Q: The target is a VOC domain-containing protein from Chloroflexota.

Target sequence: MLSRLLIGMKTKFDGTAVGGIGASRRGARNAYVNFGNVQVELIEAVDQSQLGGKSYVMDHVGYIVGDINSAILDCKDRGFCFIADEPMTNRVGQTLLYFDTETTMGTRMHLTELNS

Starting minibinder: MSEIEKELKKKLKKVLKEEEESGLLKFSPKPVIVFYVAPDSDEELAEIILEKIISHIISFLEKQIKQFKKRR

Backbone model:
Amino acid sequence: MLSRLLIGMKTKFDGTAVGGIGASRRGARNAYVNFGNVQVELIEAVDQSQLGGKSYVMDHVGYIVGDINSAILDCKDRGFCFIADEPMTNRVGQTLLYFDTETTMGTRMHLTELNS
Amino acid sequence: MSEIEKELKKKLKKVLKEEEESGLLKFSPKPVIVFYVAPDSDEELAEIILEKIISHIISFLEKQIKQFKKRR
């Protein structure tokens, strides 16, 4: 699946692959493809529960930013809301904050700070 | 390339240009849209999934552009 999708995204839709097929932090096979200013991550499911009986699932959207506190203020200024007042740190040390889905038309989204 | 694929390619280019012009990316995030996919598939299933993923990208961007235009 990954190889066929990657080839199709590149050759039919002018996607730019980033680094080919690799391993995600959770050990699953993955691939990244850029389309203009957006990136797609394809993750090979290791458990059928991740697919819910389907052949694919759109799981969520992550926004990678350089300074999460500045991005939070900018998003609030643009009319977005968040589930909390301050970002949190996950188990792998990433700083993130989820949007209130009422302000993203139901899409599960979060900001993530890059640790350059 | 099928007529469906040609139409999706046109819509994708249009929405990506509109995204760039809307200023949605002025706060410097690049969205990463995350999909889970089946571990094995035949060629025909992969073509169907490709078209569906491209359609999801288009729909996501259209929604985000609309939300951004409603901002006050």
């Amino acid at each position: 699946m990954l190889s066929r999708l990657l080839i199709g995204m590149k050759t039919k839709f002018d996607g730019t692959a980033v680094g080919g097929i690799g391993a995600s932090r959770r050990g699953a096979r993955n691939a990244y493809v850029n389309f203009g200013n957006v990136q797609v991550e394809l993750i090979e499911a290791v458990d059928q529960s991740q697919l819910g009986g389907k052949s694919y699932v759109m799981d969520h959207v992550g926004y990678i930013v350089g300074d999460i506190n500045s991005a939070i203020l900018d998003c609030k200024d643009r009319g977005f809301c968040f589930i909390a007042d301050e970002p949190m740190t996950n188990r792998v040390g990433q700083t993130l904050l989820y949007f209130d889905t009422e302000t993203t038309m139901g899409t599960r989204m979060h900001l993530t700070e890059l640790n350059s | 390339m099928s007529e469906i694929e040609k139409e999706l390619k046109k819509k994708l280019k249009k929405v990506l240009k509109e995204e760039e012009e809307s200023g949605l990316l002025k706060f410097s995030p690049k969205p990463v849209i995350v999909f889970y996919v089946a571990p094995d598939s035949d060629e025909e299933l992969a073509e169907i999934i490709l078209e569906k993923i491209i359609s999801h990208i288009i729909s996501f961007l259209e929604k985000q552009i609309k939300q951004f235009k409603k901002r006050r």

A: All the structures and outcomes here are computed, and none is measured.

Q: The first trial changes histidine 56 to glutamine in the binder's third helix, where the histidine rests against the target's Met58. What happens?

A: The mutant outperforms the starting design in silico and becomes the parent. Gln56 still touches Met58, so that contact doesn't explain the gain, though a flexible chain may fit beside the methionine more easily than a ring. Elsewhere, binder Phe27 trades target Arg78 for Val65 and Ala71.

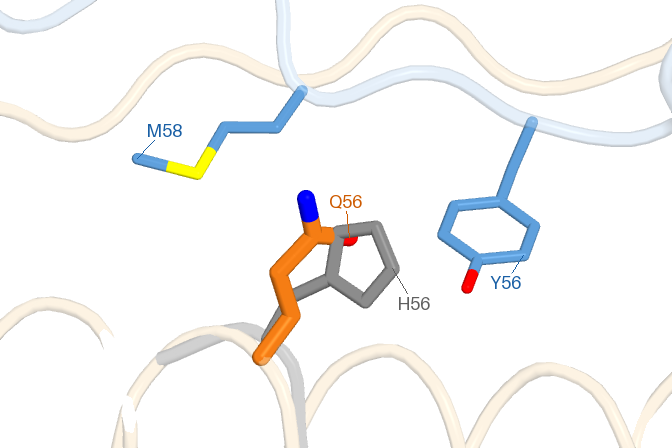
Histidine 56 (old side chain, gray) to glutamine (new, orange), with target Tyr56 and Met58 in blue. In every panel, a dashed line is a polar contact in that particular model; the text counts only contacts that most of the models share.

Q: In the same helix, binder Leu50 lies against target Leu5, Gly8, Met9 and Phe13. How does leucine 50 to phenylalanine fare?

A: Computed binding holds steady, and the parent stays. The ring meets the same residues, which suggests that this hydrophobic patch has room for it but is already well served by leucine.

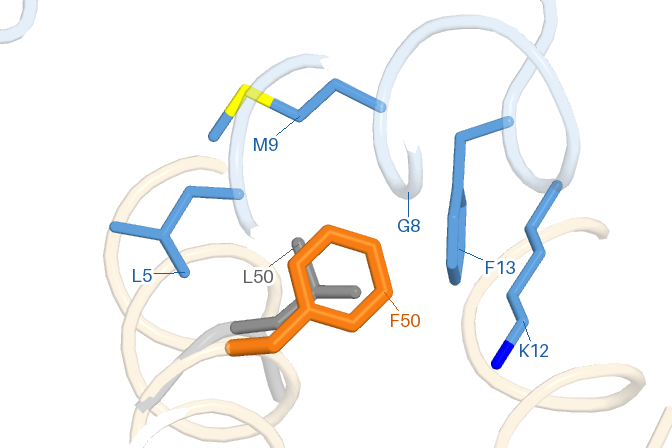
Leucine 50 to phenylalanine, with target Leu5, Gly8, Met9, Lys12 and Phe13.

Q: And phenylalanine 27 to leucine, in the binder's second helix? The ring touches target Val65, Ala71 and Cys75.

A: The mutation is predicted to be tolerated, but is not carried forward. Leucine reaches only Ala71, so the ring's wider coverage seems to add little in this parent.

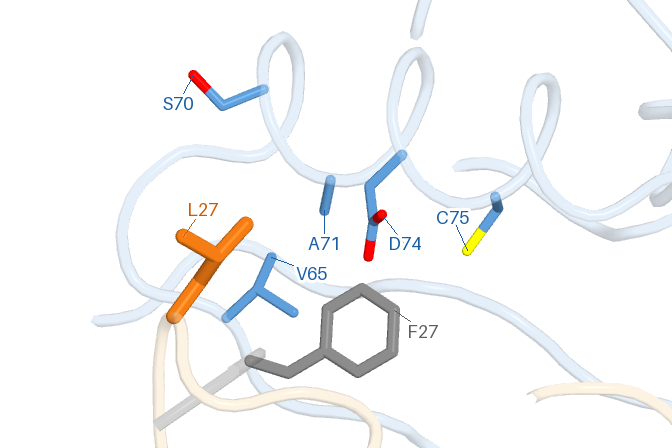
Phenylalanine 27 to leucine, with target Val65, Ser70, Ala71, Asp74 and Cys75.

Q: Glu43, in the binder's third helix, forms a salt bridge with target Arg4. What does glutamate 43 to aspartate do?

A: The modelled interface is about as good as before, so the parent remains. Aspartate is shorter but carries the same charge and still pairs with Arg4, which probably explains the tie.

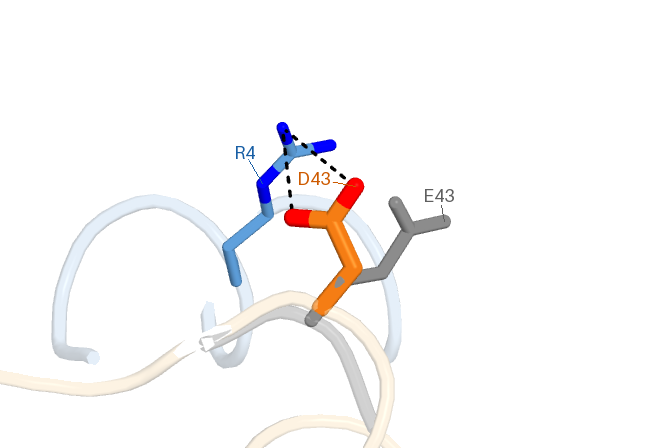
Glutamate 43 to aspartate, with target Arg4.

Q: What about alanine 38 to leucine? This binder loop residue touches target Ser55 and shares a backbone hydrogen bond with it.

A: It performs on a par with the parent in silico and is set aside. Leucine keeps the Ser55 contacts and adds target Leu51, while the binder's salt bridge to Arg4 disappears. The gain and loss may cancel.

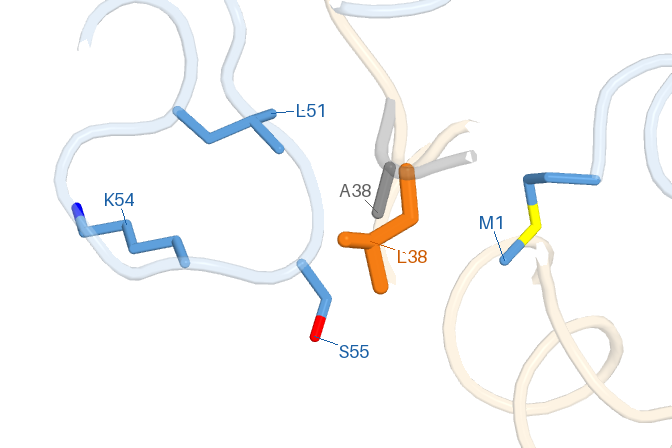
Alanine 38 to leucine, with target Met1, Leu51, Lys54 and Ser55.

Q: In the binder's first helix, Glu19 only grazes target Asn37 and Val38. How does glutamate 19 to methionine compare?

A: Computed binding is essentially unchanged, as is the parent. Methionine settles against both residues, but binder Phe27 loses target Val65 and Ala71, so the new packing may merely replace contact elsewhere.

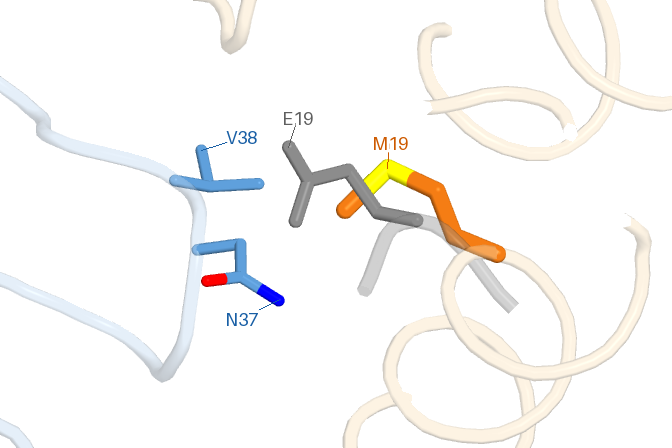
Glutamate 19 to methionine, with target Asn37 and Val38.

Q: Val37, on the binder's strand, contacts target Met1, Leu2 and Leu5, and its backbone pairs with Ile43 and Ala45. What comes of valine 37 to leucine?

A: It is predicted to be tolerated, without displacing the parent. Leucine loses Met1 but keeps the rest. Another aliphatic side chain apparently suits this nonpolar corner equally well.

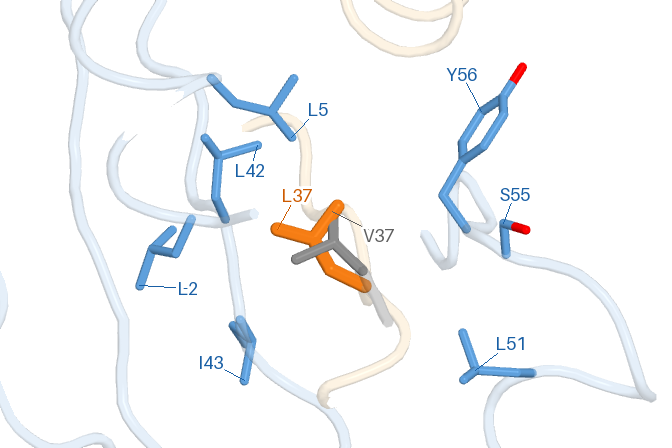
Valine 37 to leucine, with target Leu2, Leu5, Leu42, Ile43, Leu51, Ser55 and Tyr56.

Q: Late in the binder's third helix, Phe68 leans on target Arg78 and Phe80, with a backbone hydrogen bond to Arg78. What follows from phenylalanine 68 to asparagine?

A: The modelled interaction gets weaker, and phenylalanine stays. Asparagine makes no lasting contact with the target. A small polar group probably cannot replace a broad ring against an arginine and another aromatic.

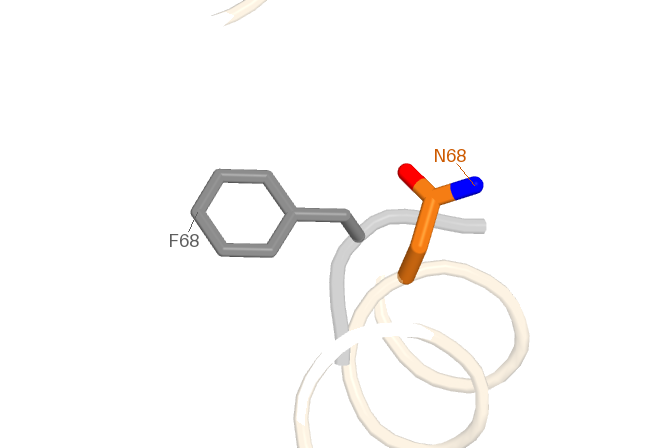
Phenylalanine 68 to asparagine, with the old binder overlaid on the new pose and no target residue near enough to draw.

Q: Pro31, early in the binder's strand, touches target Val38 and Tyr63 and makes a backbone hydrogen bond with Gln39. How does proline 31 to valine do?

A: The modelled interface improves, and this design, which also carries Gln56, becomes the parent. Valine gives up Val38, keeps Tyr63 and Gln39, and adds a backbone hydrogen bond with target Asn37. Unlike proline, it has a backbone NH to donate and favors strands, which likely extends the pairing between the chains. Binder Phe27 also gains target Tyr63 and Leu111.

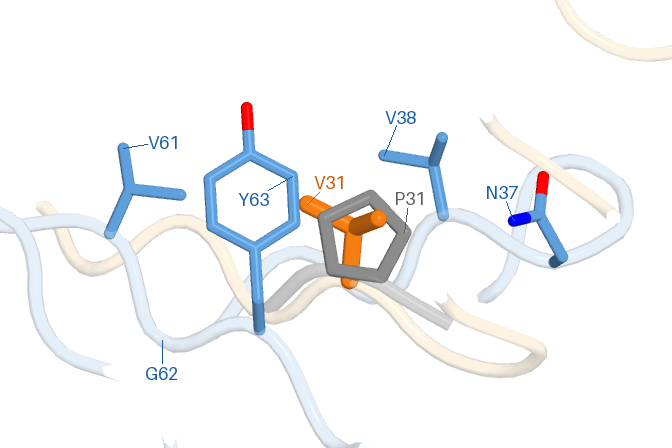
Proline 31 to valine, with target Asn37, Val38, Val61, Gly62 and Tyr63.

Q: The binder's terminal residue, Arg72, rests on target Asp77. What is the effect of arginine 72 to glutamine?

A: Computed binding goes down, so the mutation is dropped. Glutamine finds no stable partner, and binder Phe27 loses part of its packing. A long, positive side chain may help hold the tail near the acidic Asp77.

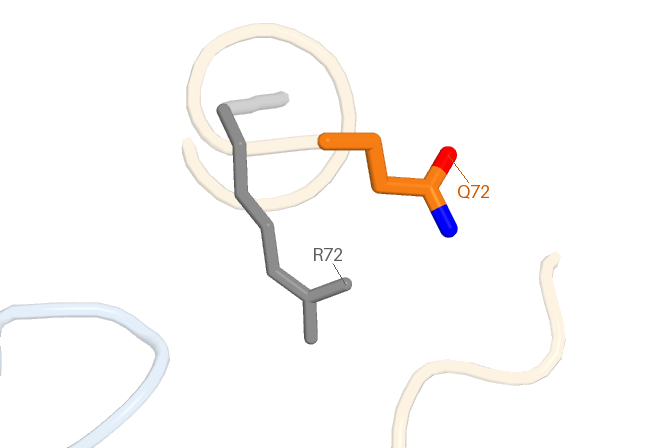
Arginine 72 to glutamine, with the old binder overlaid on the new pose and no target residue near enough to draw.

Q: Gln64, in the binder's third helix, hydrogen bonds to target Tyr63 and touches Met109. What about glutamine 64 to serine?

A: This mutant underperforms the parent in silico and is discarded. Serine only brushes target Tyr63 and Met105, and seems too short to make either of glutamine's contacts.

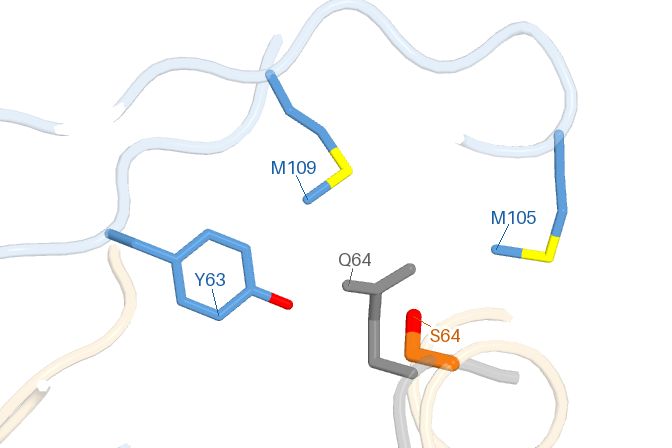
Glutamine 64 to serine, with target Tyr63, Met105 and Met109.

Q: Earlier in that helix, binder Ala46 sits against target Arg4. How does alanine 46 to glutamate turn out?

A: The prediction is neutral, and the parent stands. Glutamate forms a salt bridge with Arg4 and touches target Met1, while binder Val37 and Leu45 lose Met1. That loss, or competition from water, may offset the charge pair.

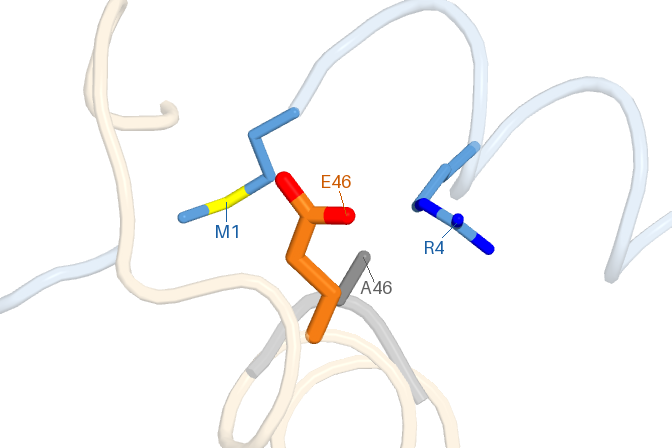
Alanine 46 to glutamate, with target Met1 and Arg4.

Q: And serine 41 to valine, in the binder loop after the strand, where the serine touches target Met1?

A: It is predicted to be damaging, so serine is retained. Valine still touches Met1, and the contacts offer no clear explanation. Possibly a branched, nonpolar residue suits this loop less well than a small polar one.

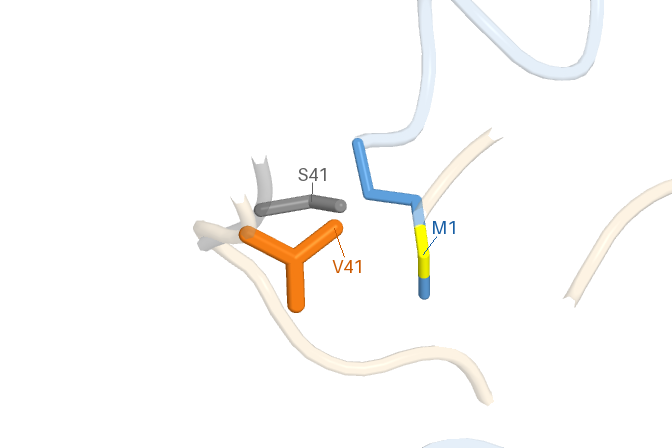
Serine 41 to valine, with target Met1.

Q: Pro29, in the loop before the binder's strand, has only faint contact with target Asn37, Ile64 and Val65. What happens with proline 29 to glutamate?

A: The modelled interaction is about as strong as before, and the parent is kept. Glutamate packs against Ile64 and makes a backbone hydrogen bond with it, but binder Phe27 loses target Tyr63 and Cys75. The rearrangement appears to be an even trade.

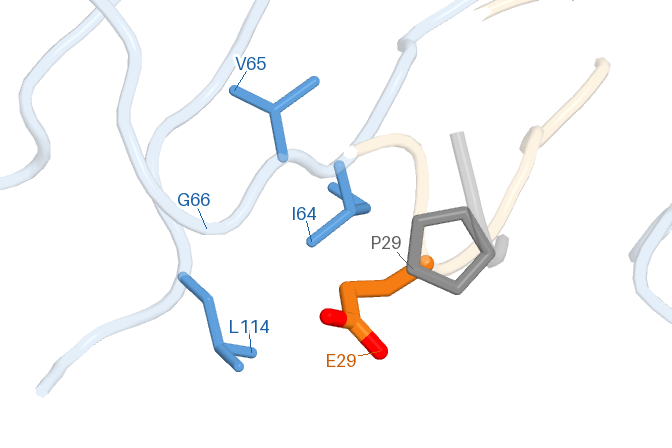
Proline 29 to glutamate, with target Ile64, Val65, Gly66 and Leu114.

Q: Back at binder Gln64, which meets target Tyr63 and Met109, what does glutamine 64 to asparagine give?

A: The modelled interface deteriorates, and glutamine stays. Asparagine keeps the hydrogen bond to Tyr63 but loses Met109. Together with the serine trial, this suggests that the position needs length as well as a polar tip.

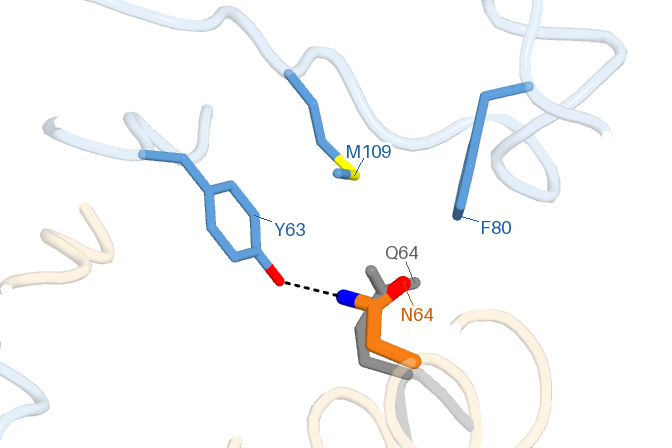
Glutamine 64 to asparagine, with target Tyr63, Phe80 and Met109.

Q: Binder Gln56 lies against target Met58. How does glutamine 56 to tyrosine compare?

A: Computed binding goes down, leaving the parent in place. Tyrosine still touches Met58, while binder Leu16 loses target Val38 and binder Glu19 loses its hydrogen bond to target Asn37. Both histidine and tyrosine trail glutamine, so a rigid ring may fit poorly here.

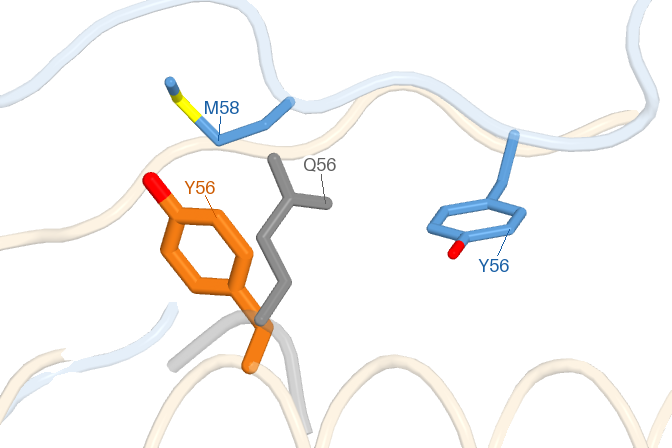
Glutamine 56 to tyrosine, with target Tyr56 and Met58.

Q: On the binder's strand, Tyr36 covers target Ile43, Gln50, Val57 and Asp59, and pairs with the backbone of Val57. What about tyrosine 36 to histidine?

A: The mutant underperforms in silico and is not kept. Histidine preserves the backbone pairing and most of the packing, but no longer packs against Val57. The smaller, more polar ring probably covers this surface less well.

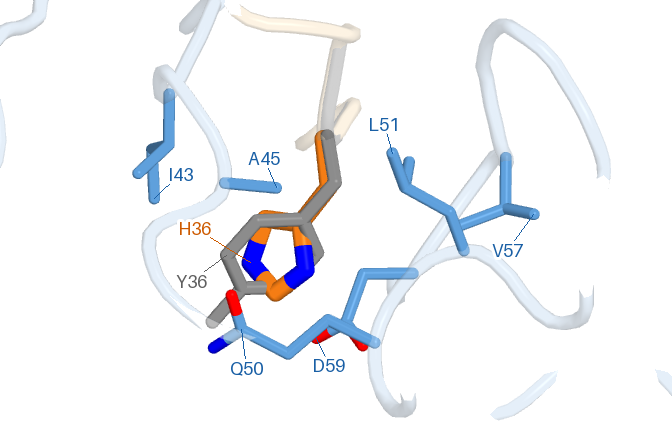
Tyrosine 36 to histidine, with target Ile43, Ala45, Gln50, Leu51, Val57 and Asp59.

Q: Leu12, in the binder's first helix, nestles against target Phe13 and Phe35. What does leucine 12 to tyrosine do?

A: The modelled interaction gets much weaker, so leucine stays. Tyrosine touches Phe35 and hydrogen bonds to its backbone, but loses Phe13. Along the helix, binder Lys13 loses its salt bridge to target Asp14, and binder Leu16 loses target Phe35. The bulkier residue likely pushes the helix out of its fit.

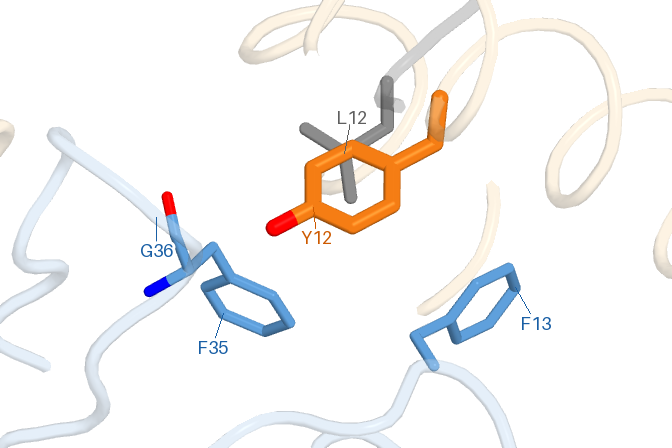
Leucine 12 to tyrosine, with target Phe13, Phe35 and Gly36.

Q: Binder Val37 packs against target Met1, Leu2 and Leu5 and pairs with the backbone at Ile43 and Ala45. What results from valine 37 to arginine?

A: It is predicted to be severely damaging and is rejected. The binder's pose shifts and those contacts vanish. Arginine instead forms a salt bridge with target Glu44, close to the like-charged target Arg29. Since leucine is tolerated, the likely trouble is a long, charged chain in a hydrophobic site.

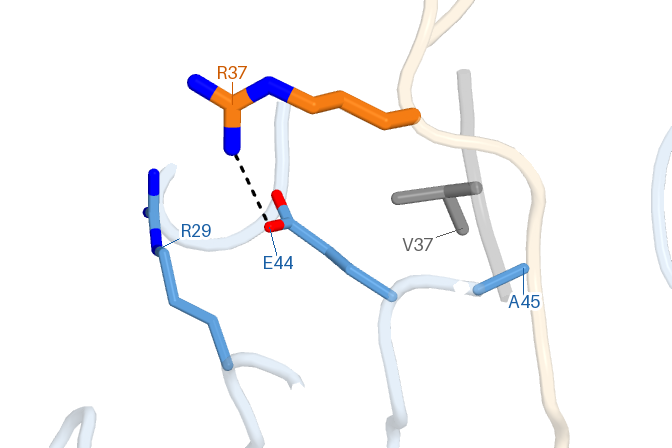
Valine 37 to arginine, with the old binder overlaid on the new pose and target Arg29, Glu44 and Ala45 drawn.

Q: Which design is best overall?

A: The one combining histidine 56 to glutamine with proline 31 to valine. It far outperforms the starting design in silico, and its interface is predicted with confidence.

Final sequence: MSEIEKELKKKLKKVLKEEEESGLLKFSPKVVIVFYVAPDSDEELAEIILEKIISQIISFLEKQIKQFKKRR

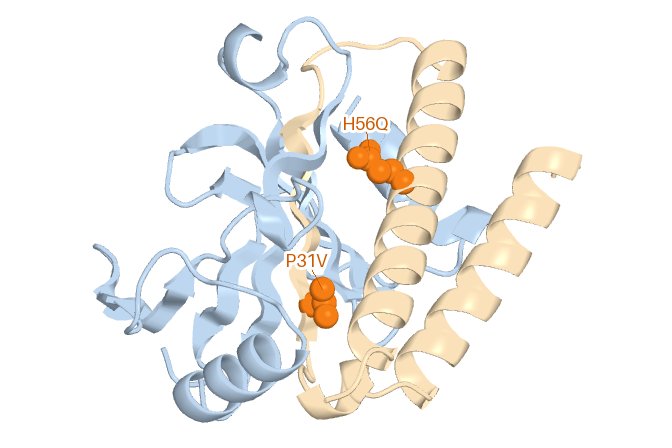
The final complex, with the target pale blue, the binder pale orange and the mutated side chains as orange spheres.

Q: What does this target want from a binder?

A: The predictions favor a strand, binder residues 30 to 37, whose backbone pairs with the target on both sides. Along it they prefer valine to proline at 31, tyrosine to histidine at 36, and valine or leucine at 37.

On the binder's helices, they favor leucine at 12 against target Phe13 and Phe35, and leucine or phenylalanine at 50. Glutamine does best at 56, beside target Met58, and at 64, where it reaches target Tyr63 and Met109. Binder Phe68 and Arg72 appear to secure the tail against target Arg78, Phe80 and Asp77.

The predictions argue most strongly against arginine at binder position 37 and tyrosine at 12. They also disfavor rings at 56, valine at 41, and shorter side chains at 64, 68 and 72. Added contacts at 19, 29, 38 and 46 leave computed binding about the same, so a new contact is best judged alongside what the rest of the interface gives up.